The target was a bacterial bifunctional deaminase-reductase C-terminal domain-containing protein from Bacilli.

Target sequence: MNKPYRVICHMGMSIDGRVAGAFLGSQQFGPYGKAYEETLQAYASDNWICGRVTFEEHITFGNKADLSAYPEEAIPGEDYLHPAAFSSYAIAVDPEGKLGWQTNVIGDEYPERKGDHIVAILSEAVSDRHLAHLREIGVSYLFAGESKPLSMKVALDKLHKHFGIETFMLLGGGFVNGAFASEGLVDEISLIIAPLVEGVSNSVSLFEYGNSLDQSIRQFRLDKFERIGPDGIRLTYLSNRDA

Starting minibinder sequence: GPEKTVMAVAGKLSKKEQEQFERLLRENPDAAEDGIWSIYYFFRTFGPRQAMQAIRDFIAVFLNQ

All structures and outcomes described here are a model's predictions, and none was measured in an experiment.

## Gly1 to Asp

Changing the binder's Gly1 to Asp sharply decreased predicted affinity. The glycine, at the tip of the chain, had only grazed the target's Glu112, and with aspartate the model could not place the binder reliably. Repulsion between the acidic side chains may have contributed, though so faint a contact hardly explains so large a loss. The starting design remained the running best.

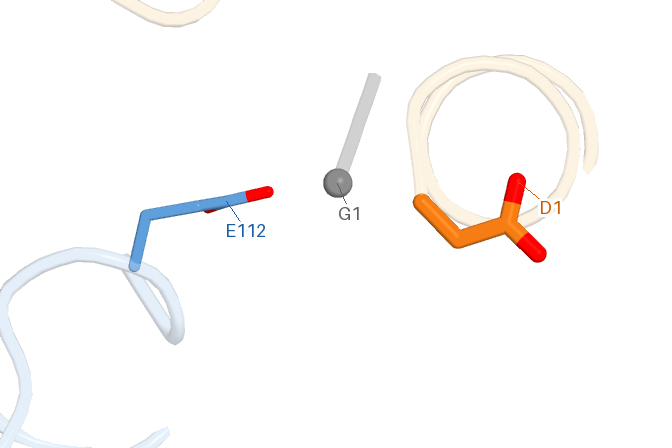
Gly1 to Asp near the target's Glu112, with the old residue in gray, the new one in orange and target residues in blue. These views use one predicted model apiece and draw its polar contacts as dashes; the text goes by what most predictions agree on, which may be fewer bonds.

## Gln50 to Asn

The candidate carrying Gln50 to Asn, in the binder's fourth helix, ranked far worse and was dropped. Gln50 had made no lasting contact with the target, yet shortening it left the binder's position uncertain. The contacts do not explain this result.

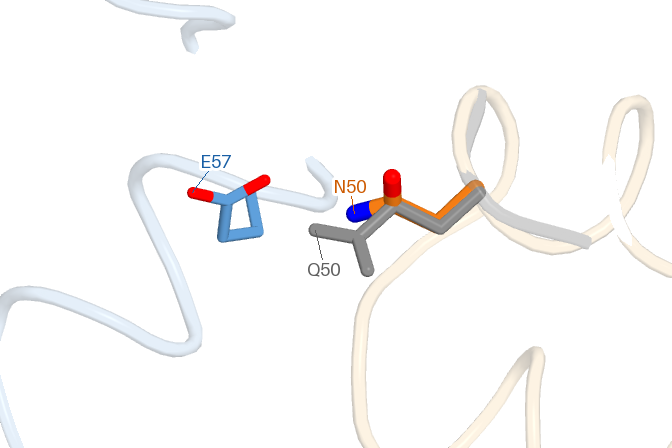
Gln50 to Asn, laid onto the earlier design's pose, with the target's Glu57.

## Phe43 to His

Phe43 to His, in the binder's third helix, was predicted to be damaging and was not kept. The phenylalanine had rested against the target's His58 and Tyr110, with its backbone hydrogen-bonded to His58. Histidine gave no dependable model of the complex, perhaps because a smaller, more polar ring suited those aromatic neighbors less well.

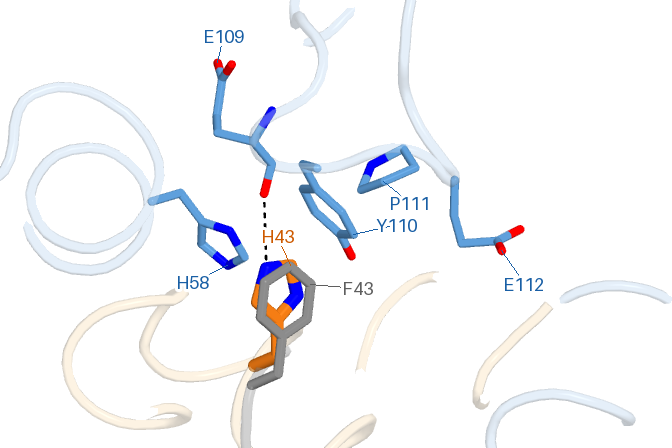
Phe43 to His beside the target's His58, Tyr110 and neighboring loop residues.

## Phe58 to Asn

Changing Phe58 to Asn in the binder's fourth helix increased predicted affinity, making this candidate the running best. Phenylalanine had merely brushed the target's Gln27, whereas asparagine hydrogen-bonded to the backbone of the target's Gly25. Trading an underused hydrophobic ring for an amide with a partner plausibly helped.

Other contacts shifted too. The binder's Tyr40 gained a hydrogen bond to the target's Glu112, for example, while the binder's Thr45 lost contact with the target's Leu24.

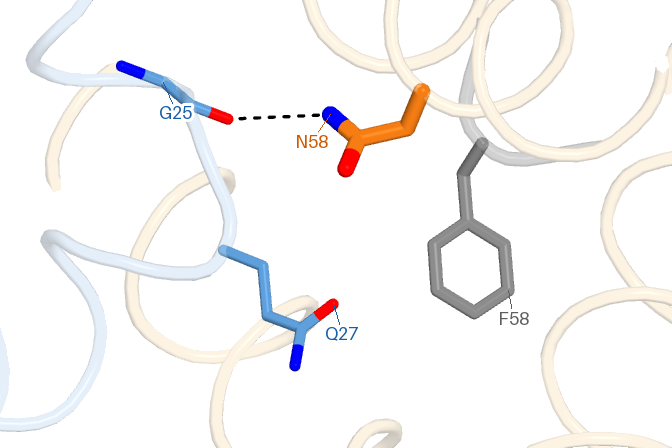
Phe58 to Asn with the target's Gly25 and Gln27.

## Phe43 to Tyr

With Phe43 to Tyr, the binder was much less likely to bind, by the model, so phenylalanine stayed. Tyrosine still lay against the target's Tyr110 and added a hydrogen bond to the backbone of nearby Glu109. However, it lost its contacts with the target's His58, and the binder's Arg44 lost its backbone hydrogen bond there too. Together with the histidine result, this suggested that the site preferred a nonpolar ring, even over one offering a new hydrogen bond.

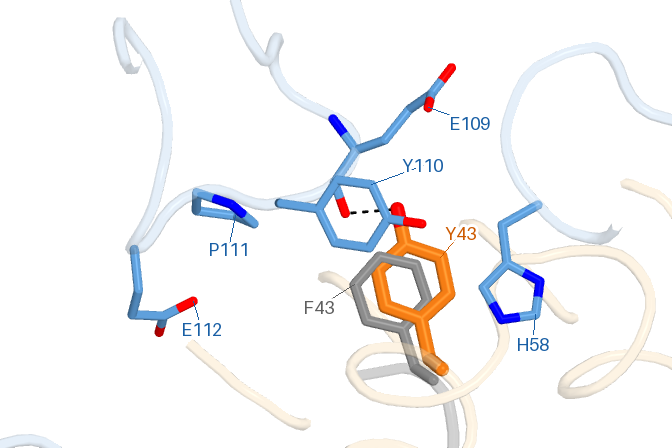
Phe43 to Tyr among the target's His58, Glu109 and Tyr110.

## Gly35 to Ile

Predicted affinity increased greatly with Gly35 to Ile in the binder's third helix, and the substitution joined Asn58 in the running best. Glycine, lacking a side chain, had scarcely reached the target's Gln27. Isoleucine settled against that residue, as did the binder's Phe62. The gain probably came from filling empty space, and replacing a flexible glycine may also have steadied the helix.

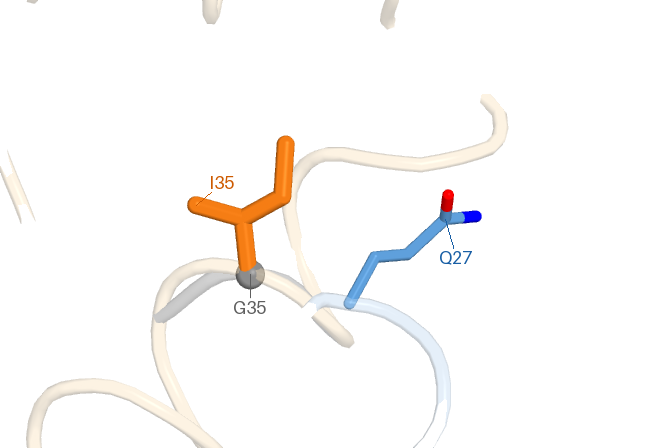
Gly35 to Ile next to the target's Gln27.

## Phe46 to His

Phe46 to His, at the end of the binder's third helix, was predicted to be tolerated, but brought no gain and was not kept. Phenylalanine had leaned on the target's Ala20 and Leu24, while histidine only skimmed those residues, Val19 and Glu57. New contacts elsewhere, including the binder's Ala54 against the target's Gly25, may have offset the looser fit.

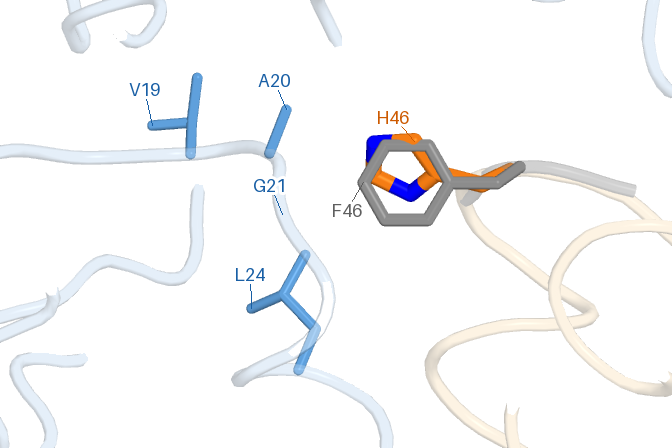
Phe46 to His near the target's Val19, Ala20, Gly21 and Leu24.

## Asp34 to Glu

Lengthening the binder's Asp34 to Glu left predicted affinity about the same. From the third helix, both side chains touched the target's Gln27 and Pro31, and glutamate added a hydrogen bond to Gln27. Such a bond may be worth little when it competes with water and restrains a flexible side chain. The running best kept aspartate.

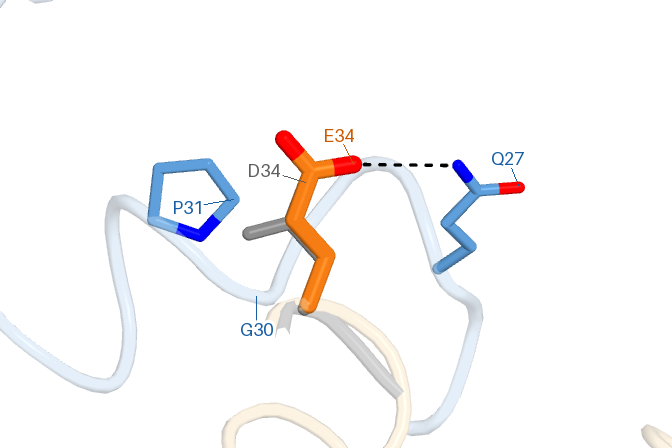
Asp34 to Glu with the target's Gln27, Gly30 and Pro31.

## Phe42 to Tyr

The candidate with Phe42 to Tyr, in the third helix, ranked about level with the running best and did not replace it. Either ring contacted the target's Gly21, Ala22, Leu24 and Gly25, and tyrosine also hydrogen-bonded to the Gly21 backbone. There was apparently room for a hydroxyl, but little to gain from it.

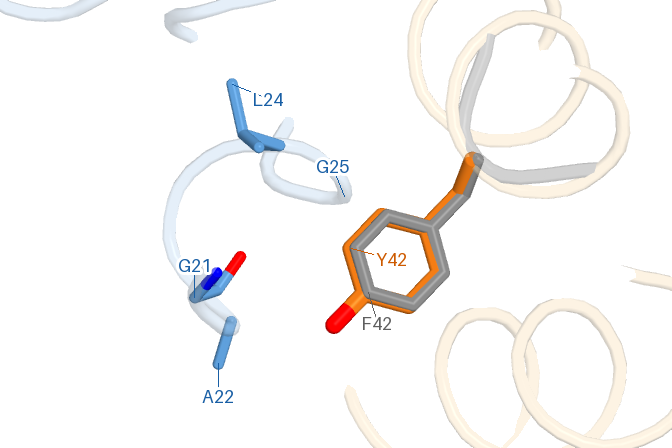
Phe42 to Tyr beside the target's Gly21, Ala22, Leu24 and Gly25.

## Trp37 to Tyr

Changing Trp37 to Tyr in the binder's third helix decreased predicted affinity, so tryptophan stayed. Its broad ring system had spanned the target's Gly30, Lys34 and Glu37, along one face of a helix. Tyrosine reached only Gly30 and Lys34, and the binder's Asp34 and Phe62 no longer rested on the target's Gln27. Reduced coverage was a likely cause.

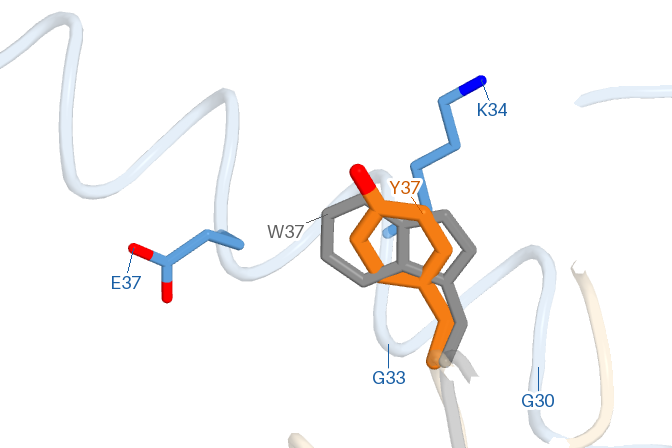
Trp37 to Tyr along the target's Gly30, Gly33, Lys34 and Glu37.

## Ser38 to Thr

Ser38 to Thr was predicted to be severely damaging and was discarded. In the middle of the binder's third helix, serine had nestled against the target's Gly25 and Ser26 and hydrogen-bonded to their backbone. With threonine, the model found no convincing way to dock the binder. Threonine also carries a hydroxyl, so its extra methyl group may simply have been too bulky for this close approach.

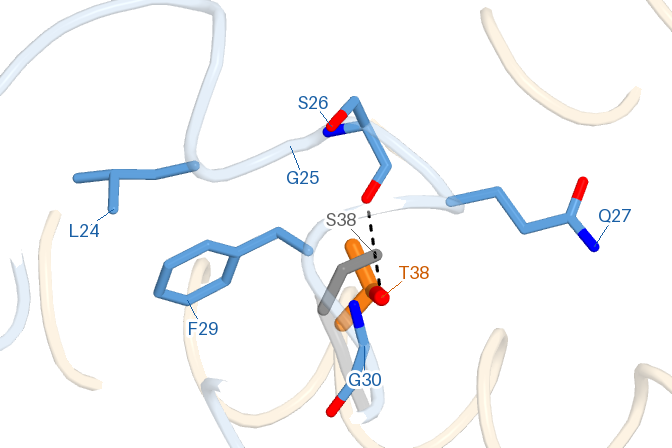
Ser38 to Thr with target residues including Gly25, Ser26 and Phe29.

## Phe42 to Val

Phe42 to Val made the binder more likely to bind, by the model, and was carried into the running best. Where phenylalanine had touched the target's Gly21, Ala22, Leu24 and Gly25, valine kept only Leu24. The contacts alone do not explain the improvement. Since phenylalanine and tyrosine had ranked alike, one possibility is that a compact side chain let the helix sit more comfortably than either ring did.

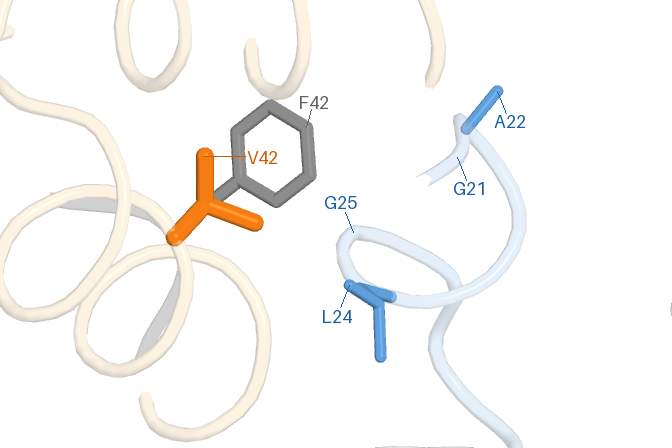
Phe42 to Val near the target's Gly21, Ala22, Leu24 and Gly25.

## Trp37 to Glu

The candidate bearing Trp37 to Glu ranked worse than the new running best and was set aside. Like tyrosine, glutamate kept contact with the target's Gly30 and Lys34 but lost the target's Glu37. It formed no salt bridge with Lys34, so its charge seemed to offer little in return for the missing ring surface.

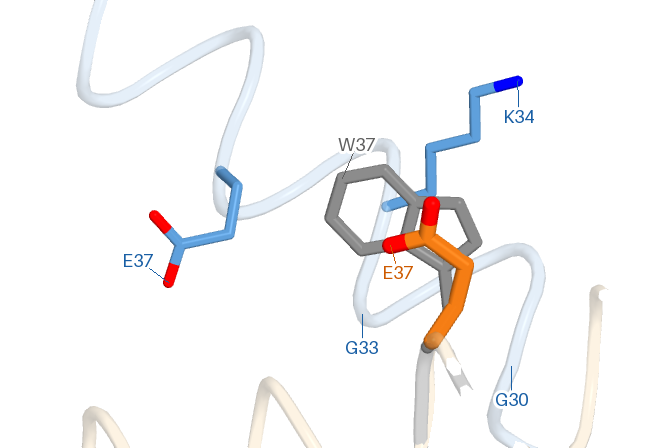
Trp37 to Glu facing the target's Gly30, Gly33, Lys34 and Glu37.

## Tyr40 to Lys

Predicted affinity hardly moved with Tyr40 to Lys in the binder's third helix, and tyrosine was retained. It had lain against the target's Glu37 and Glu112, hydrogen-bonding to the latter. Lysine replaced those contacts with a salt bridge to Glu112. Alongside some shifts elsewhere, this suggested that a polar ring and a positive charge served the acidic patch about equally well.

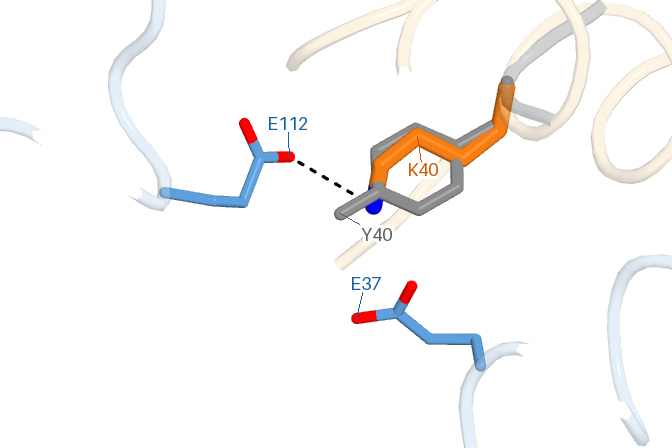
Tyr40 to Lys with the target's Glu37 and Glu112.

## Trp37 to Asp

By the model, Trp37 to Asp left the binder less likely to bind, and the running best was unchanged. Aspartate touched the target's Gly30 and Lys34 but not its Glu37, and a new salt bridge from the binder's Arg44 to the target's Glu112 did not make up the difference. Tyrosine, glutamate and aspartate had all lost the same contact, pointing to tryptophan's reach more than to charge.

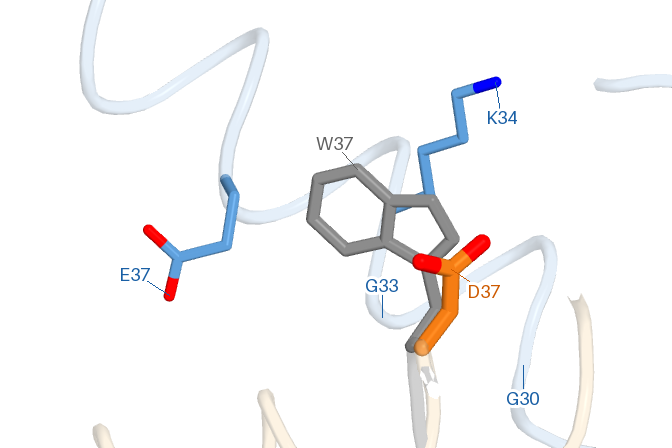
Trp37 to Asp alongside the target's Gly30, Gly33, Lys34 and Glu37.

## Tyr41 to Asn

Tyr41 to Asn, in the binder's third helix, caused a large decrease in predicted affinity and was rejected. Tyrosine had fitted among the target's Leu24, Phe29, Gly33 and Tyr36 while hydrogen-bonding to the backbone of its Gly12. Asparagine reached only Gly33, touching it and bonding to its backbone. The short amide probably left a largely hydrophobic pocket unfilled.

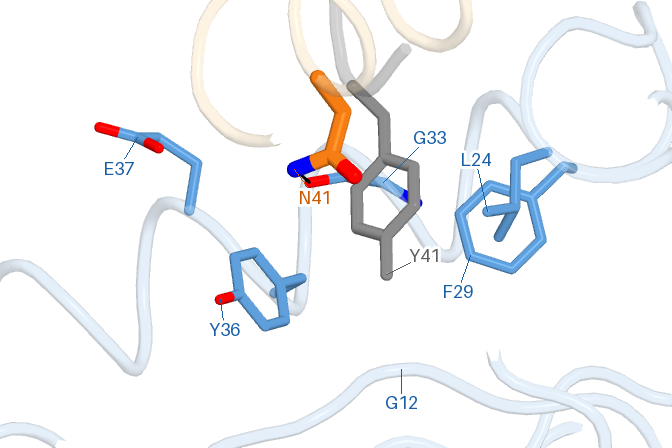
Tyr41 to Asn among the target's Gly12, Leu24, Phe29, Gly33 and Tyr36.

## What the predictions favor

The best design overall combined Phe58 to Asn, Gly35 to Ile and Phe42 to Val. It ranked far better than the start, and its interface was modelled with confidence.

Final sequence: GPEKTVMAVAGKLSKKEQEQFERLLRENPDAAEDIIWSIYYVFRTFGPRQAMQAIRDNIAVFLNQ

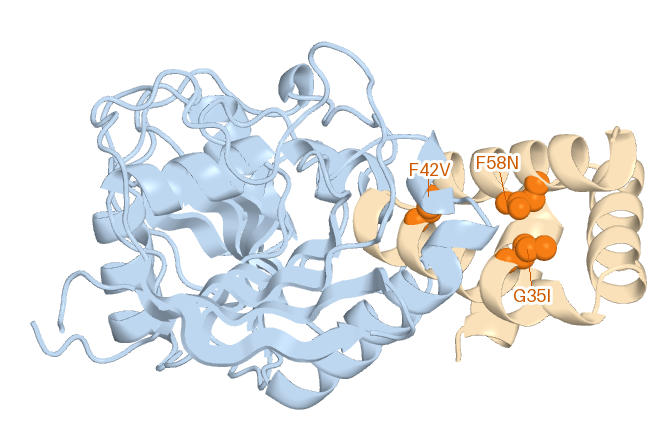
The whole final complex, with the target in pale blue, the binder in pale orange and the side chains that differ from the start as orange spheres.

Against this target, the predictions favor an interface carried by the binder's third helix. They call for a broad tryptophan at position 37, a small serine against the target's backbone at 38, a pocket-filling tyrosine at 41, and a nonpolar phenylalanine at 43 beside the target's His58 and Tyr110. Around that core, they favor isoleucine at 35, a compact valine at 42 and a hydrogen-bonding asparagine at 58, meeting the target's Gln27, Leu24 and Gly25, respectively.

Binder positions 34, 40 and 46 appear more forgiving, accepting glutamate, lysine and histidine, respectively. The predictions argue against shrinking Trp37 or Tyr41, adding bulk at Ser38 or making the ring at 43 more polar. For less clear reasons, they also disfavor aspartate at 1 and asparagine at 50. An added hydrogen bond is no guarantee of higher predicted affinity, especially when it comes at the cost of existing contacts.